The target is a type II toxin-antitoxin system RelE/ParE family toxin from Pseudonocardiaceae.

Target sequence: MTYSVKVLRPARKVLEKLARAQPKHAEAIEDAIEDLAEEPRPRCGKPLTGVPGVWRIRVGGYRVCYTINDGELLVLVVTISTRDDVYQMLRRYLGQ

Starting nanobody, numbered sequentially rather than by an antibody scheme: EVQLVESGGGLVQAGGSLRLSCVASGIDFSLLFIAWYRQPPGNERDWVATILNTIKAYADSVKGRFTVSRDNAKNTLYLQMNSLEPEDTATYYCWDLDSNIWGQGTLVTVSS

In silico complex, binder last:
Amino acid sequence: MTYSVKVLRPARKVLEKLARAQPKHAEAIEDAIEDLAEEPRPRCGKPLTGVPGVWRIRVGGYRVCYTINDGELLVLVVTISTRDDVYQMLRRYLGQ
Amino acid sequence: EVQLVESGGGLVQAGGSLRLSCVASGIDFSLLFIAWYRQPPGNERDWVATILNTIKAYADSVKGRFTVSRDNAKNTLYLQMNSLEPEDTATYYCWDLDSNIWGQGTLVTVSS
Repeated sequence: MTYSVKVLRPARKVLEKLARAQPKHAEAIEDAIEDLAEEPRPRCGKPLTGVPGVWRIRVGGYRVCYTINDGELLVLVVTISTRDDVYQMLRRYLGQ
Repeated sequence: EVQLVESGGGLVQAGGSLRLSCVASGIDFSLLFIAWYRQPPGNERDWVATILNTIKAYADSVKGRFTVSRDNAKNTLYLQMNSLEPEDTATYYCWDLDSNIWGQGTLVTVSS
């Protein structure tokens, strides 16, 4: 099964900035995101501790945080970051 | 271009129920990281509930009483409010992270 992959604006902005500054890193992240369409739960991916329903993959020094909707066949990339404070912001919005 | 319109507010007695709607236009609702906030009279906006794809989260003050849901076919976010208390009196807003757009709000008044 192939999932649709959508990237929210905060993550898109990170990719756009990175594509200008470090295009090899941006390409690697884009490739990893595209691969989620075929396998949304890859071996290198993990559920995000303390934030139920959010998954994370690492690409270089970046964390790609996303959610999976198996019913709609949708992967939604929420944020891309090198910093752990993104996890705290997500947990606050999700009441964790 | 992107618009969020809340509706369903009104006057209700304590212990009652009310369902708010937030209708989106100009955006694919399935992509939304969207939340309900409320602004009590004379106070700042407080977070109420969030829906992110399949994930739902609630402020402690509304857990067990409020339920958020989404109907993608209708581009509509719902907030079901049960066991309402006078402290729930506020203008309720929906907010979309991706567009950073707020609705105009719908007033809920809970009388004792």

All structures and outcomes here come from computational prediction, and none has been measured in an assay.

## Variant 1: L97Y

From what the model says, L97Y likely enhances binding. Leu97, in the binder's CDR3, makes no consistent contact with the target. Tyrosine reaches the target's Leu8, Pro10, Val78 and Tyr93 and forms a hydrogen bond with the backbone of Val78. This patch probably suits a ring that covers nonpolar surface and carries a polar tip. Some CDR2 contacts drop away, but the variant becomes the parent, the design on which the next swaps are made.

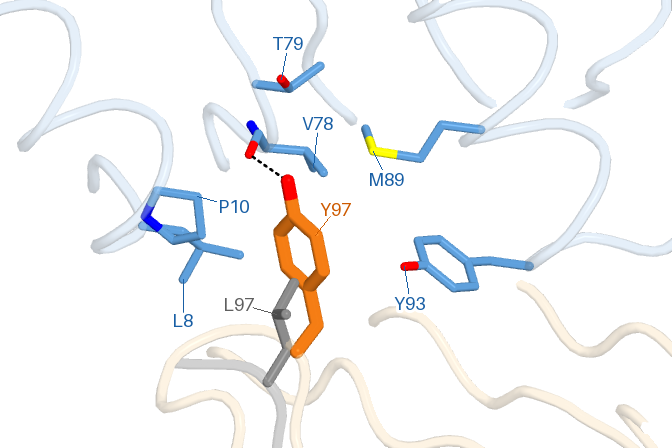
L97Y beside the target's Leu8, Pro10, Val78 and Tyr93, with the old side chain in gray, the new one in orange and target residues in blue. These views use one predicted model apiece and draw its polar contacts as dashes; the text counts only contacts that most of the models share.

## Variant 2: F33Q+I55L+Y58L+Y97S

With F33Q+I55L+Y58L+Y97S, the complex is predicted to form far less readily. The model cannot place the binder reliably, so there are no new contacts to read. In the parent, the binder's Phe33 and Tyr97 both cover the target's Leu8, Val78 and Tyr93, while Ile55 and Tyr58 make smaller contacts. Replacing both rings with polar side chains is the likely problem, though the swaps cannot be separated.

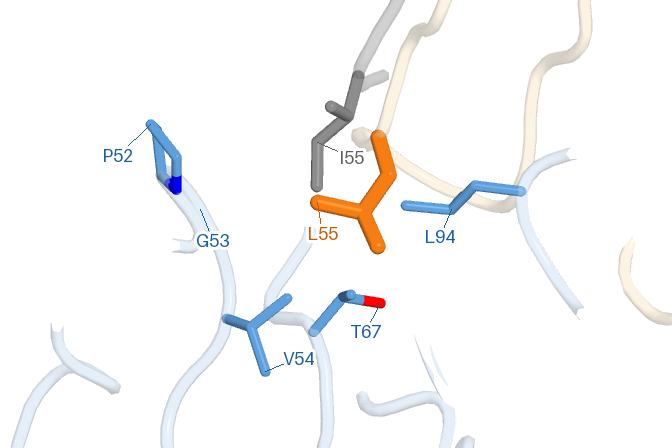
I55L near the target's Gly53, Val54 and Thr67.

## Variant 3: S30N+L31I+Y97F+D98G

S30N+L31I+Y97F+D98G versus the parent: much weaker predicted binding. The CDR1 swaps leave their own contacts essentially unchanged. In CDR3, Phe97 loses contact with the target's Val78, including the backbone hydrogen bond. Gly98 gives up aspartate's salt bridge and hydrogen bond to the target's Arg9 and only grazes that region. The CDR3 changes look more costly, but neither is isolated here.

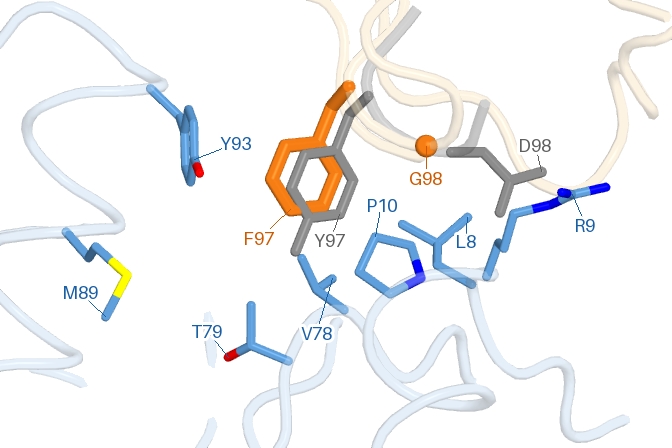
Y97F and D98G with the target's Leu8, Arg9, Pro10 and Val78.

## Variant 4: D98N

D98N is likely an improvement. The binder's Asn98 keeps the contact with the target's Leu8 and the hydrogen bond to the Arg9 backbone, but loses the salt bridge to Arg9. Elsewhere, the binder's Ser30 gains a hydrogen bond to the target's Lys6. These contacts do not clearly explain the gain, although they suggest that this salt bridge is dispensable. The parent now carries L97Y+D98N.

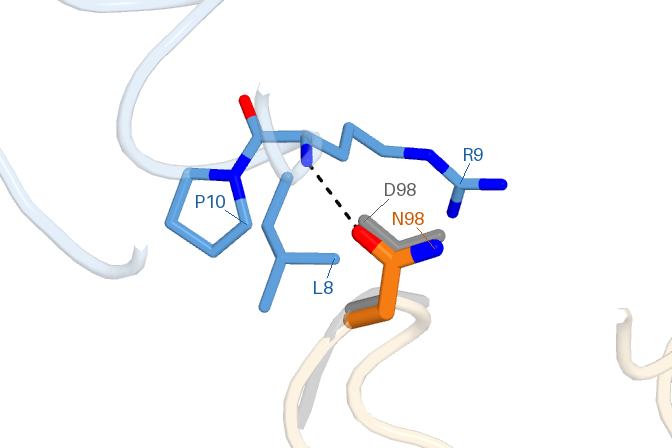
D98N next to the target's Leu8, Arg9 and Pro10.

## Variant 5: L31T+L52E+N53Y+S99D

Predicted binding deteriorates after L31T+L52E+N53Y+S99D. In CDR2, Leu52 lies against the target's Thr67, Val78 and Leu94. Glutamate hydrogen bonds to Thr67 but leaves Val78 and Leu94. The binder's Tyr53 trades a hydrogen bond to the target's Asn69 for packing, Thr31 keeps the old CDR1 contacts, and Asp99 gains a salt bridge with the target's Arg9. Putting a charge in a largely nonpolar spot at 52 may outweigh that gain.

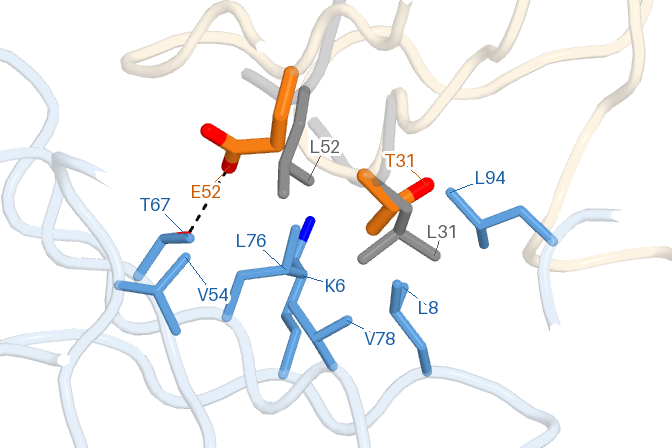
L52E and L31T with the target's Lys6, Leu8, Thr67, Leu76, Val78 and Leu94.

## Variant 6: Y97V

According to the model, Y97V likely diminishes binding sharply. No dependable arrangement of the complex emerges. Valine is short and has no hydroxyl, so it presumably can neither span the target's Leu8, Pro10 and Tyr93 nor bond to the Val78 backbone. Being hydrophobic is apparently not enough at this position.

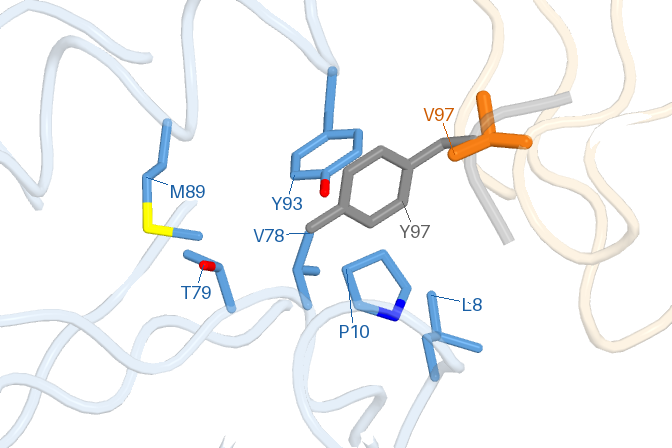
Y97V by the target's Leu8, Pro10, Val78 and Tyr93.

## Variant 7: Y97F

Upon Y97F, the complex is expected to form less readily. The binder's Phe97 still touches the target's Leu8, Pro10, Val78 and Tyr93, but has no hydroxyl for the Val78 backbone. This is a clean comparison, and the smaller penalty than with valine suggests that the ring does much of the work while the hydrogen bond adds to it.

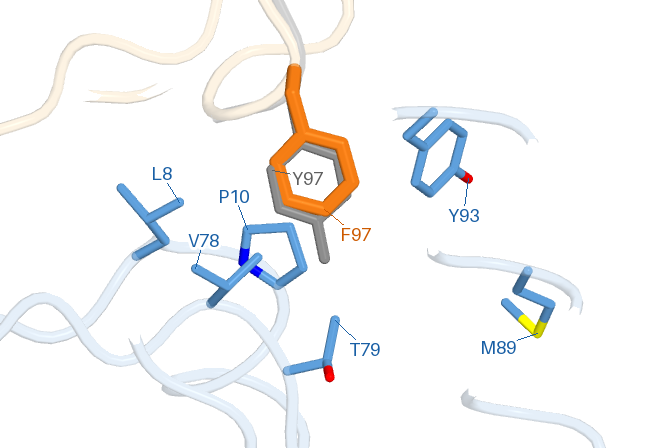
Y97F among the target's Leu8, Pro10, Val78 and Tyr93.

## Variant 8: N53G+I55L+Y97L+N98D

Against the parent, N53G+I55L+Y97L+N98D is predicted to bind far more weakly. The binder shifts on the target. Of tyrosine's partners, its Leu97 keeps only the target's Pro10. Gly53 loses the hydrogen bond to the target's Asn69, and Leu55 moves over to the target's Val51 and Val54. The binder's Asp98 finds salt bridges with the target's Lys6 and Arg12, which do not appear to compensate. Losing Tyr97 could account for the shift, but the other swaps may contribute.

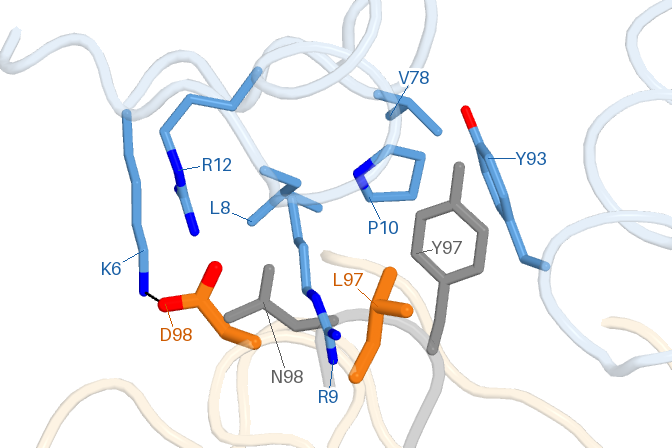
Y97L and N98D with the target's Lys6, Leu8, Pro10, Arg12, Val78 and Tyr93.

## Variant 9: F33L

F33L is likely a major setback. Phe33, in the binder's CDR1, sits against the target's Leu8, Val78 and Tyr93, the same cluster that Tyr97 uses. Leucine only brushes Val78, and the hydrogen bond from the binder's Ser30 to the target's Lys6 also disappears. The broad, flat ring probably fills this space in a way that a branched side chain cannot.

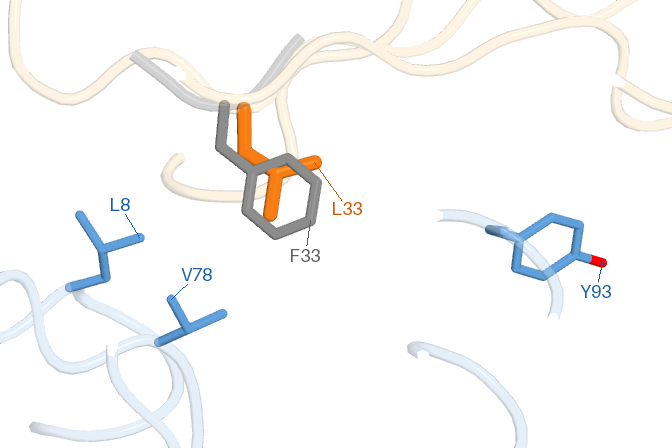
F33L facing the target's Leu8, Val78 and Tyr93.

## Variant 10: Y97R

Modelled binding deteriorates greatly after Y97R. Arginine keeps contact with the target's Tyr93 but loses Leu8, Pro10 and Val78, and the binder's Phe33 comes off Val78 too. New hydrogen bonds appear in CDR2 without rescuing the result. Arginine has the length, but a flexible, charged chain seems a poor substitute for a ring on this nonpolar patch.

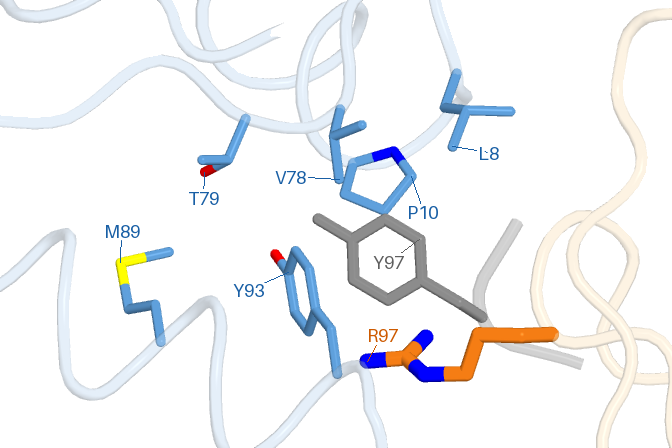
Y97R near the target's Leu8, Pro10, Val78 and Tyr93.

## Variant 11: F33V+N53L+I55V

From what the model says, F33V+N53L+I55V likely diminishes binding. The binder's Val33 makes only glancing contact with the target's Leu8 and Leu76, and Val55 loses the target's Thr67. Leu53 gives up the hydrogen bond to the target's Asn69 but settles against Thr67, Leu74 and Leu76. The drop is smaller than for F33L alone, so that new packing may partly offset the missing ring, although no variant tests it separately.

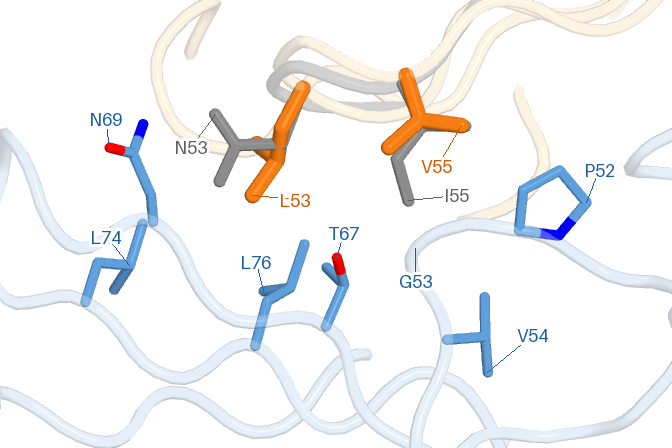
N53L and I55V with the target's Gly53, Thr67, Asn69, Leu74 and Leu76.

## Variant 12: F33Y

With F33Y, the modelled complex forms much less readily. The binder's Tyr33 touches the target's Leu8, Val78 and Tyr93 just as phenylalanine does, so the contacts do not explain the loss. One possibility is that the hydroxyl sits in a tight, nonpolar space without a hydrogen bond partner. The same group that is favored at 97 is disfavored here.

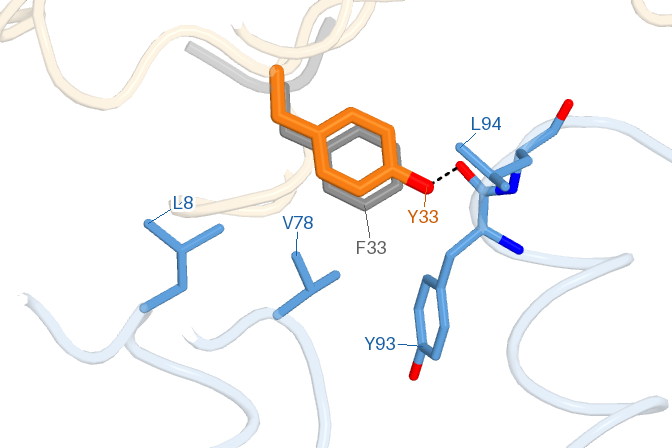
F33Y against the target's Leu8, Val78, Tyr93 and Leu94.

## Variant 13: T50R

T50R versus the parent: weaker predicted binding. Thr50, at the start of the binder's CDR2, hydrogen bonds to the backbone of the target's Tyr93 and touches Leu94. Arginine still touches Leu94 but bonds to that residue's backbone instead, while the binder's Phe33 loses the target's Leu8. The longer side chain may nudge the neighboring ring out of its preferred position.

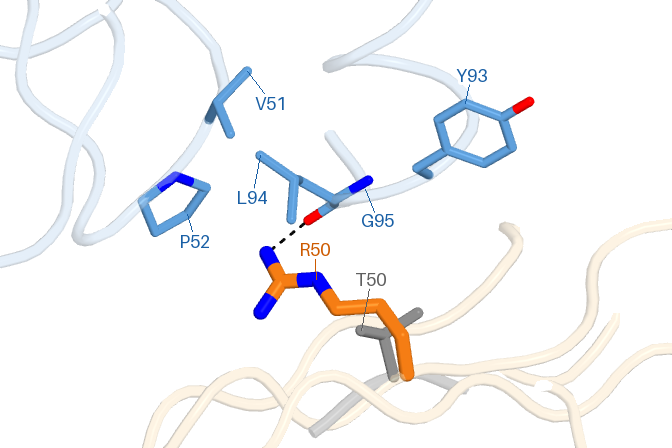
T50R beside the target's Tyr93, Leu94 and Gly95.

## Variant 14: L32Y+I34A+T54N

L32Y+I34A+T54N is likely an improvement. Leu32 in CDR1 has no lasting contact with the target, whereas tyrosine lies across the target's Leu74 and Leu76 and hydrogen bonds to Glu72. The binder's Asn54 meets the target's Asn69 more fully than threonine does, and position 34 makes no steady contact either way. The binder's Ser30 and Leu31 lose contacts as Phe29 picks up the target's Lys6. Tyr32 is the most plausible contributor, but the evidence covers only the set, and all three swaps join the parent.

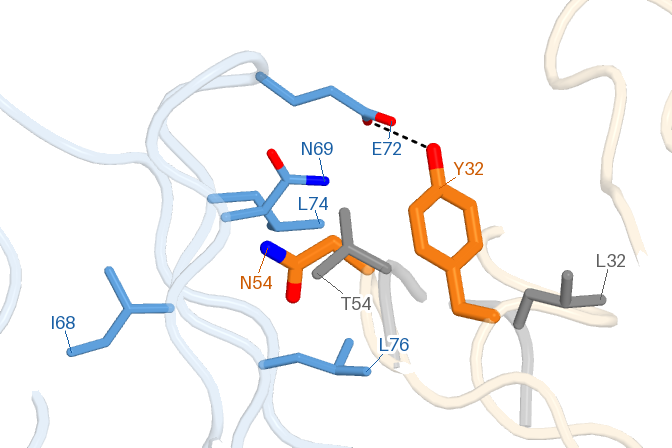
L32Y and T54N with the target's Asn69, Glu72, Leu74 and Leu76.

## Variant 15: F29W+L52K+A57G+S99V

Predicted binding falls steeply after F29W+L52K+A57G+S99V. The binder's Trp29 keeps phenylalanine's contacts, and Val99 rests against the target's Arg9. In CDR2, Lys52 leaves the target's Thr67 and bonds to the Pro52 backbone, while Gly57 loses the target's Leu94. The binder's Phe33 and Thr50 both let go of the target's Tyr93. The CDR2 swaps may be unsettling the central packing, though the blame cannot be assigned to either.

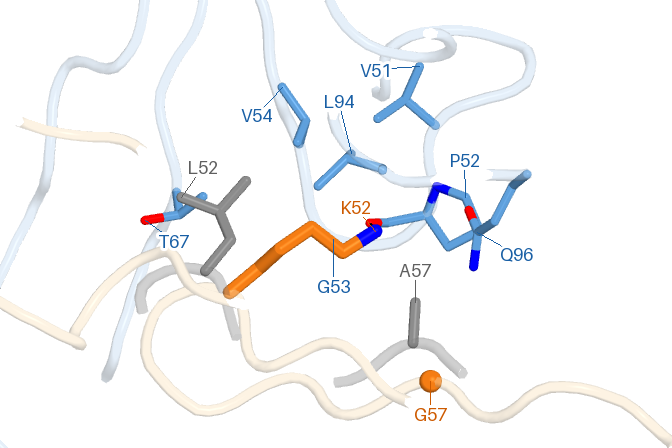
L52K and A57G near the target's Pro52, Thr67 and Leu94.

## Variant 16: Y97P

The model suggests that Y97P greatly diminishes binding. Proline holds none of tyrosine's contacts with the target's Leu8, Pro10, Val78 and Tyr93, and the binder's Phe33 again loses Val78. Proline is too compact to reach the patch and may also distort CDR3. As with arginine, removing one ring seems to loosen the other.

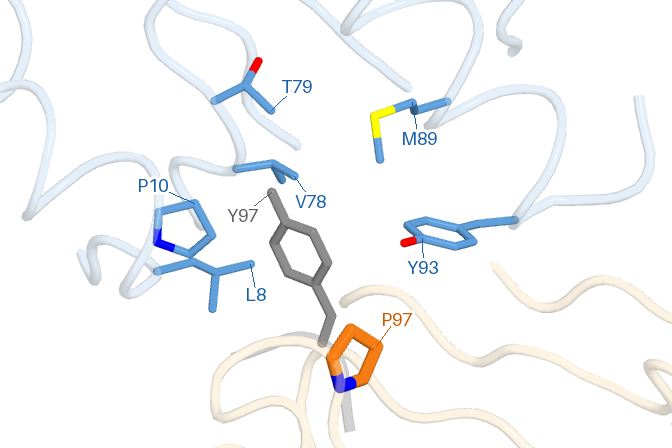
Y97P by the target's Leu8, Pro10, Val78 and Tyr93.

## Variant 17: I55L+A57Y+N98E+S99E

Upon I55L+A57Y+N98E+S99E, the complex is predicted to form more readily. In CDR3, Glu98 keeps the hydrogen bond to the backbone of the target's Arg9 and adds a salt bridge with Arg12. Glu99 forms a salt bridge with Arg9, which serine only skims. In CDR2, Leu55 adds contact with the target's Thr67, and Tyr57 stays on the target's Leu94 while bonding to the Pro52 backbone.

Glutamate's extra length may let it reach an arginine while preserving the backbone bond, which would fit with the shorter Asp98 being outdone by asparagine. No swap is isolated, however, and all four go into the parent together.

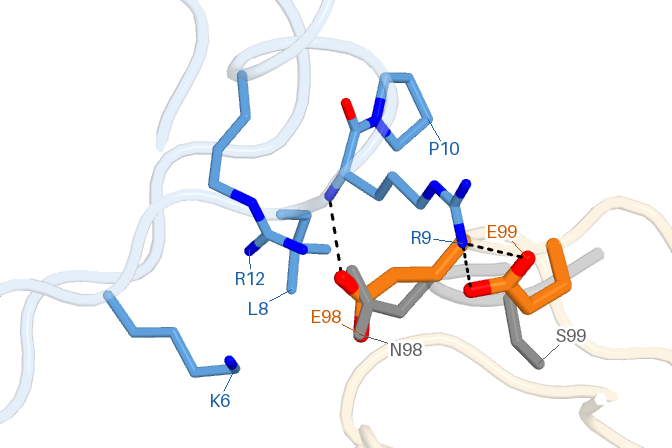
N98E and S99E alongside the target's Leu8, Arg9 and Arg12.

## Variant 18: N53W

Compared with the parent, N53W gives weaker predicted binding. The binder's Asn53 hydrogen bonds to the target's Thr67 and touches Leu76. Tryptophan moves over to the target's Asn69, Glu72 and Leu74, bonding to Glu72. Meanwhile, the binder's Tyr32 loses Leu74, and its Glu98 loses the salt bridge to the target's Arg12. The large ring seems to compete for surface that the binder already covers.

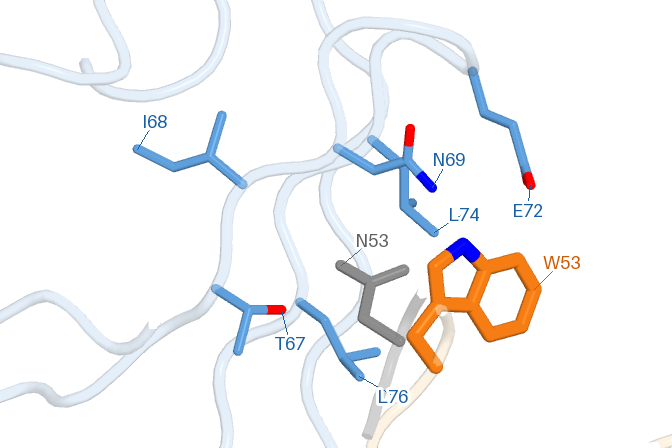
N53W with the target's Thr67, Asn69, Glu72, Leu74 and Leu76.

## Variant 19: L52Y

L52Y is likely a large setback. Tyrosine keeps leucine's contacts with the target's Thr67 and Leu94 and adds Val54 and Val78, so the contacts alone do not account for the result. The ring may be too bulky, or its hydroxyl may be buried without a partner. Touching more of the target does not guarantee a better fit.

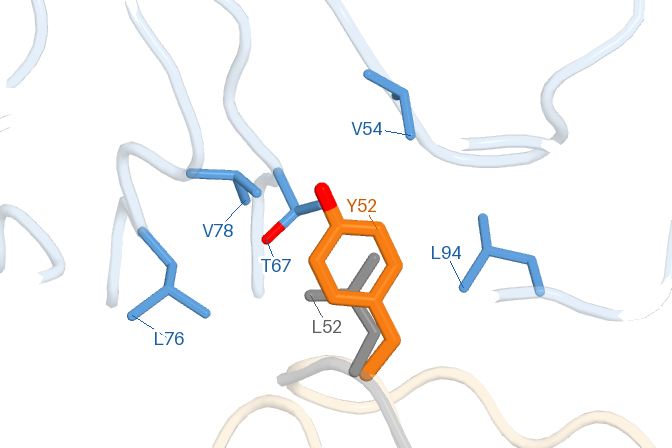
L52Y among the target's Val54, Thr67, Val78 and Leu94.

## The overall best design

Variant 17 is the best design, with a confidently modelled interface and far better predicted binding than the starting nanobody. Relative to the start, it carries L32Y+I34A+T54N+I55L+A57Y+L97Y+D98E+S99E.

Final sequence: EVQLVESGGGLVQAGGSLRLSCVASGIDFSLYFAAWYRQPPGNERDWVATILNNLKYYADSVKGRFTVSRDNAKNTLYLQMNSLEPEDTATYYCWDYEENIWGQGTLVTVSS

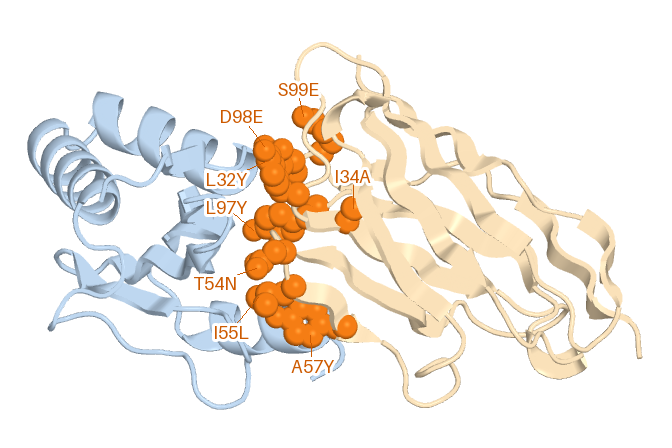
The whole final complex, with the target in pale blue, the binder in pale orange and side chains that differ from the start as orange spheres.

## What this target wants

Above all, the predictions favor two aromatic rings on the nonpolar patch around the target's Leu8, Val78 and Tyr93. Binder position 97 does best as tyrosine, which also covers the target's Pro10 and bonds to the Val78 backbone. Position 33 does best as phenylalanine, with both leucine and tyrosine faring far worse.

Beside that core, the predictions favor modest side chains in the binder's CDR2: Thr50 bonding to the backbone of the target's Tyr93, Leu52 against its Thr67 and Leu94, and Asn53 bonding to its Thr67. Farther out, the favored binder has Tyr32 over the target's Leu74 and Leu76, Tyr57 by its Pro52 and Leu94, and glutamates at 98 and 99 facing its Arg12 and Arg9. These outer choices are less certain because they arrive in groups.

The changes to avoid are removing either central ring, adding a hydroxyl at 33, and putting bulky or charged side chains at 50, 52 or 53. Salt bridges at the edge accompany a predicted gain when the nonpolar core is intact, but they do not rescue the variants in which it is disrupted.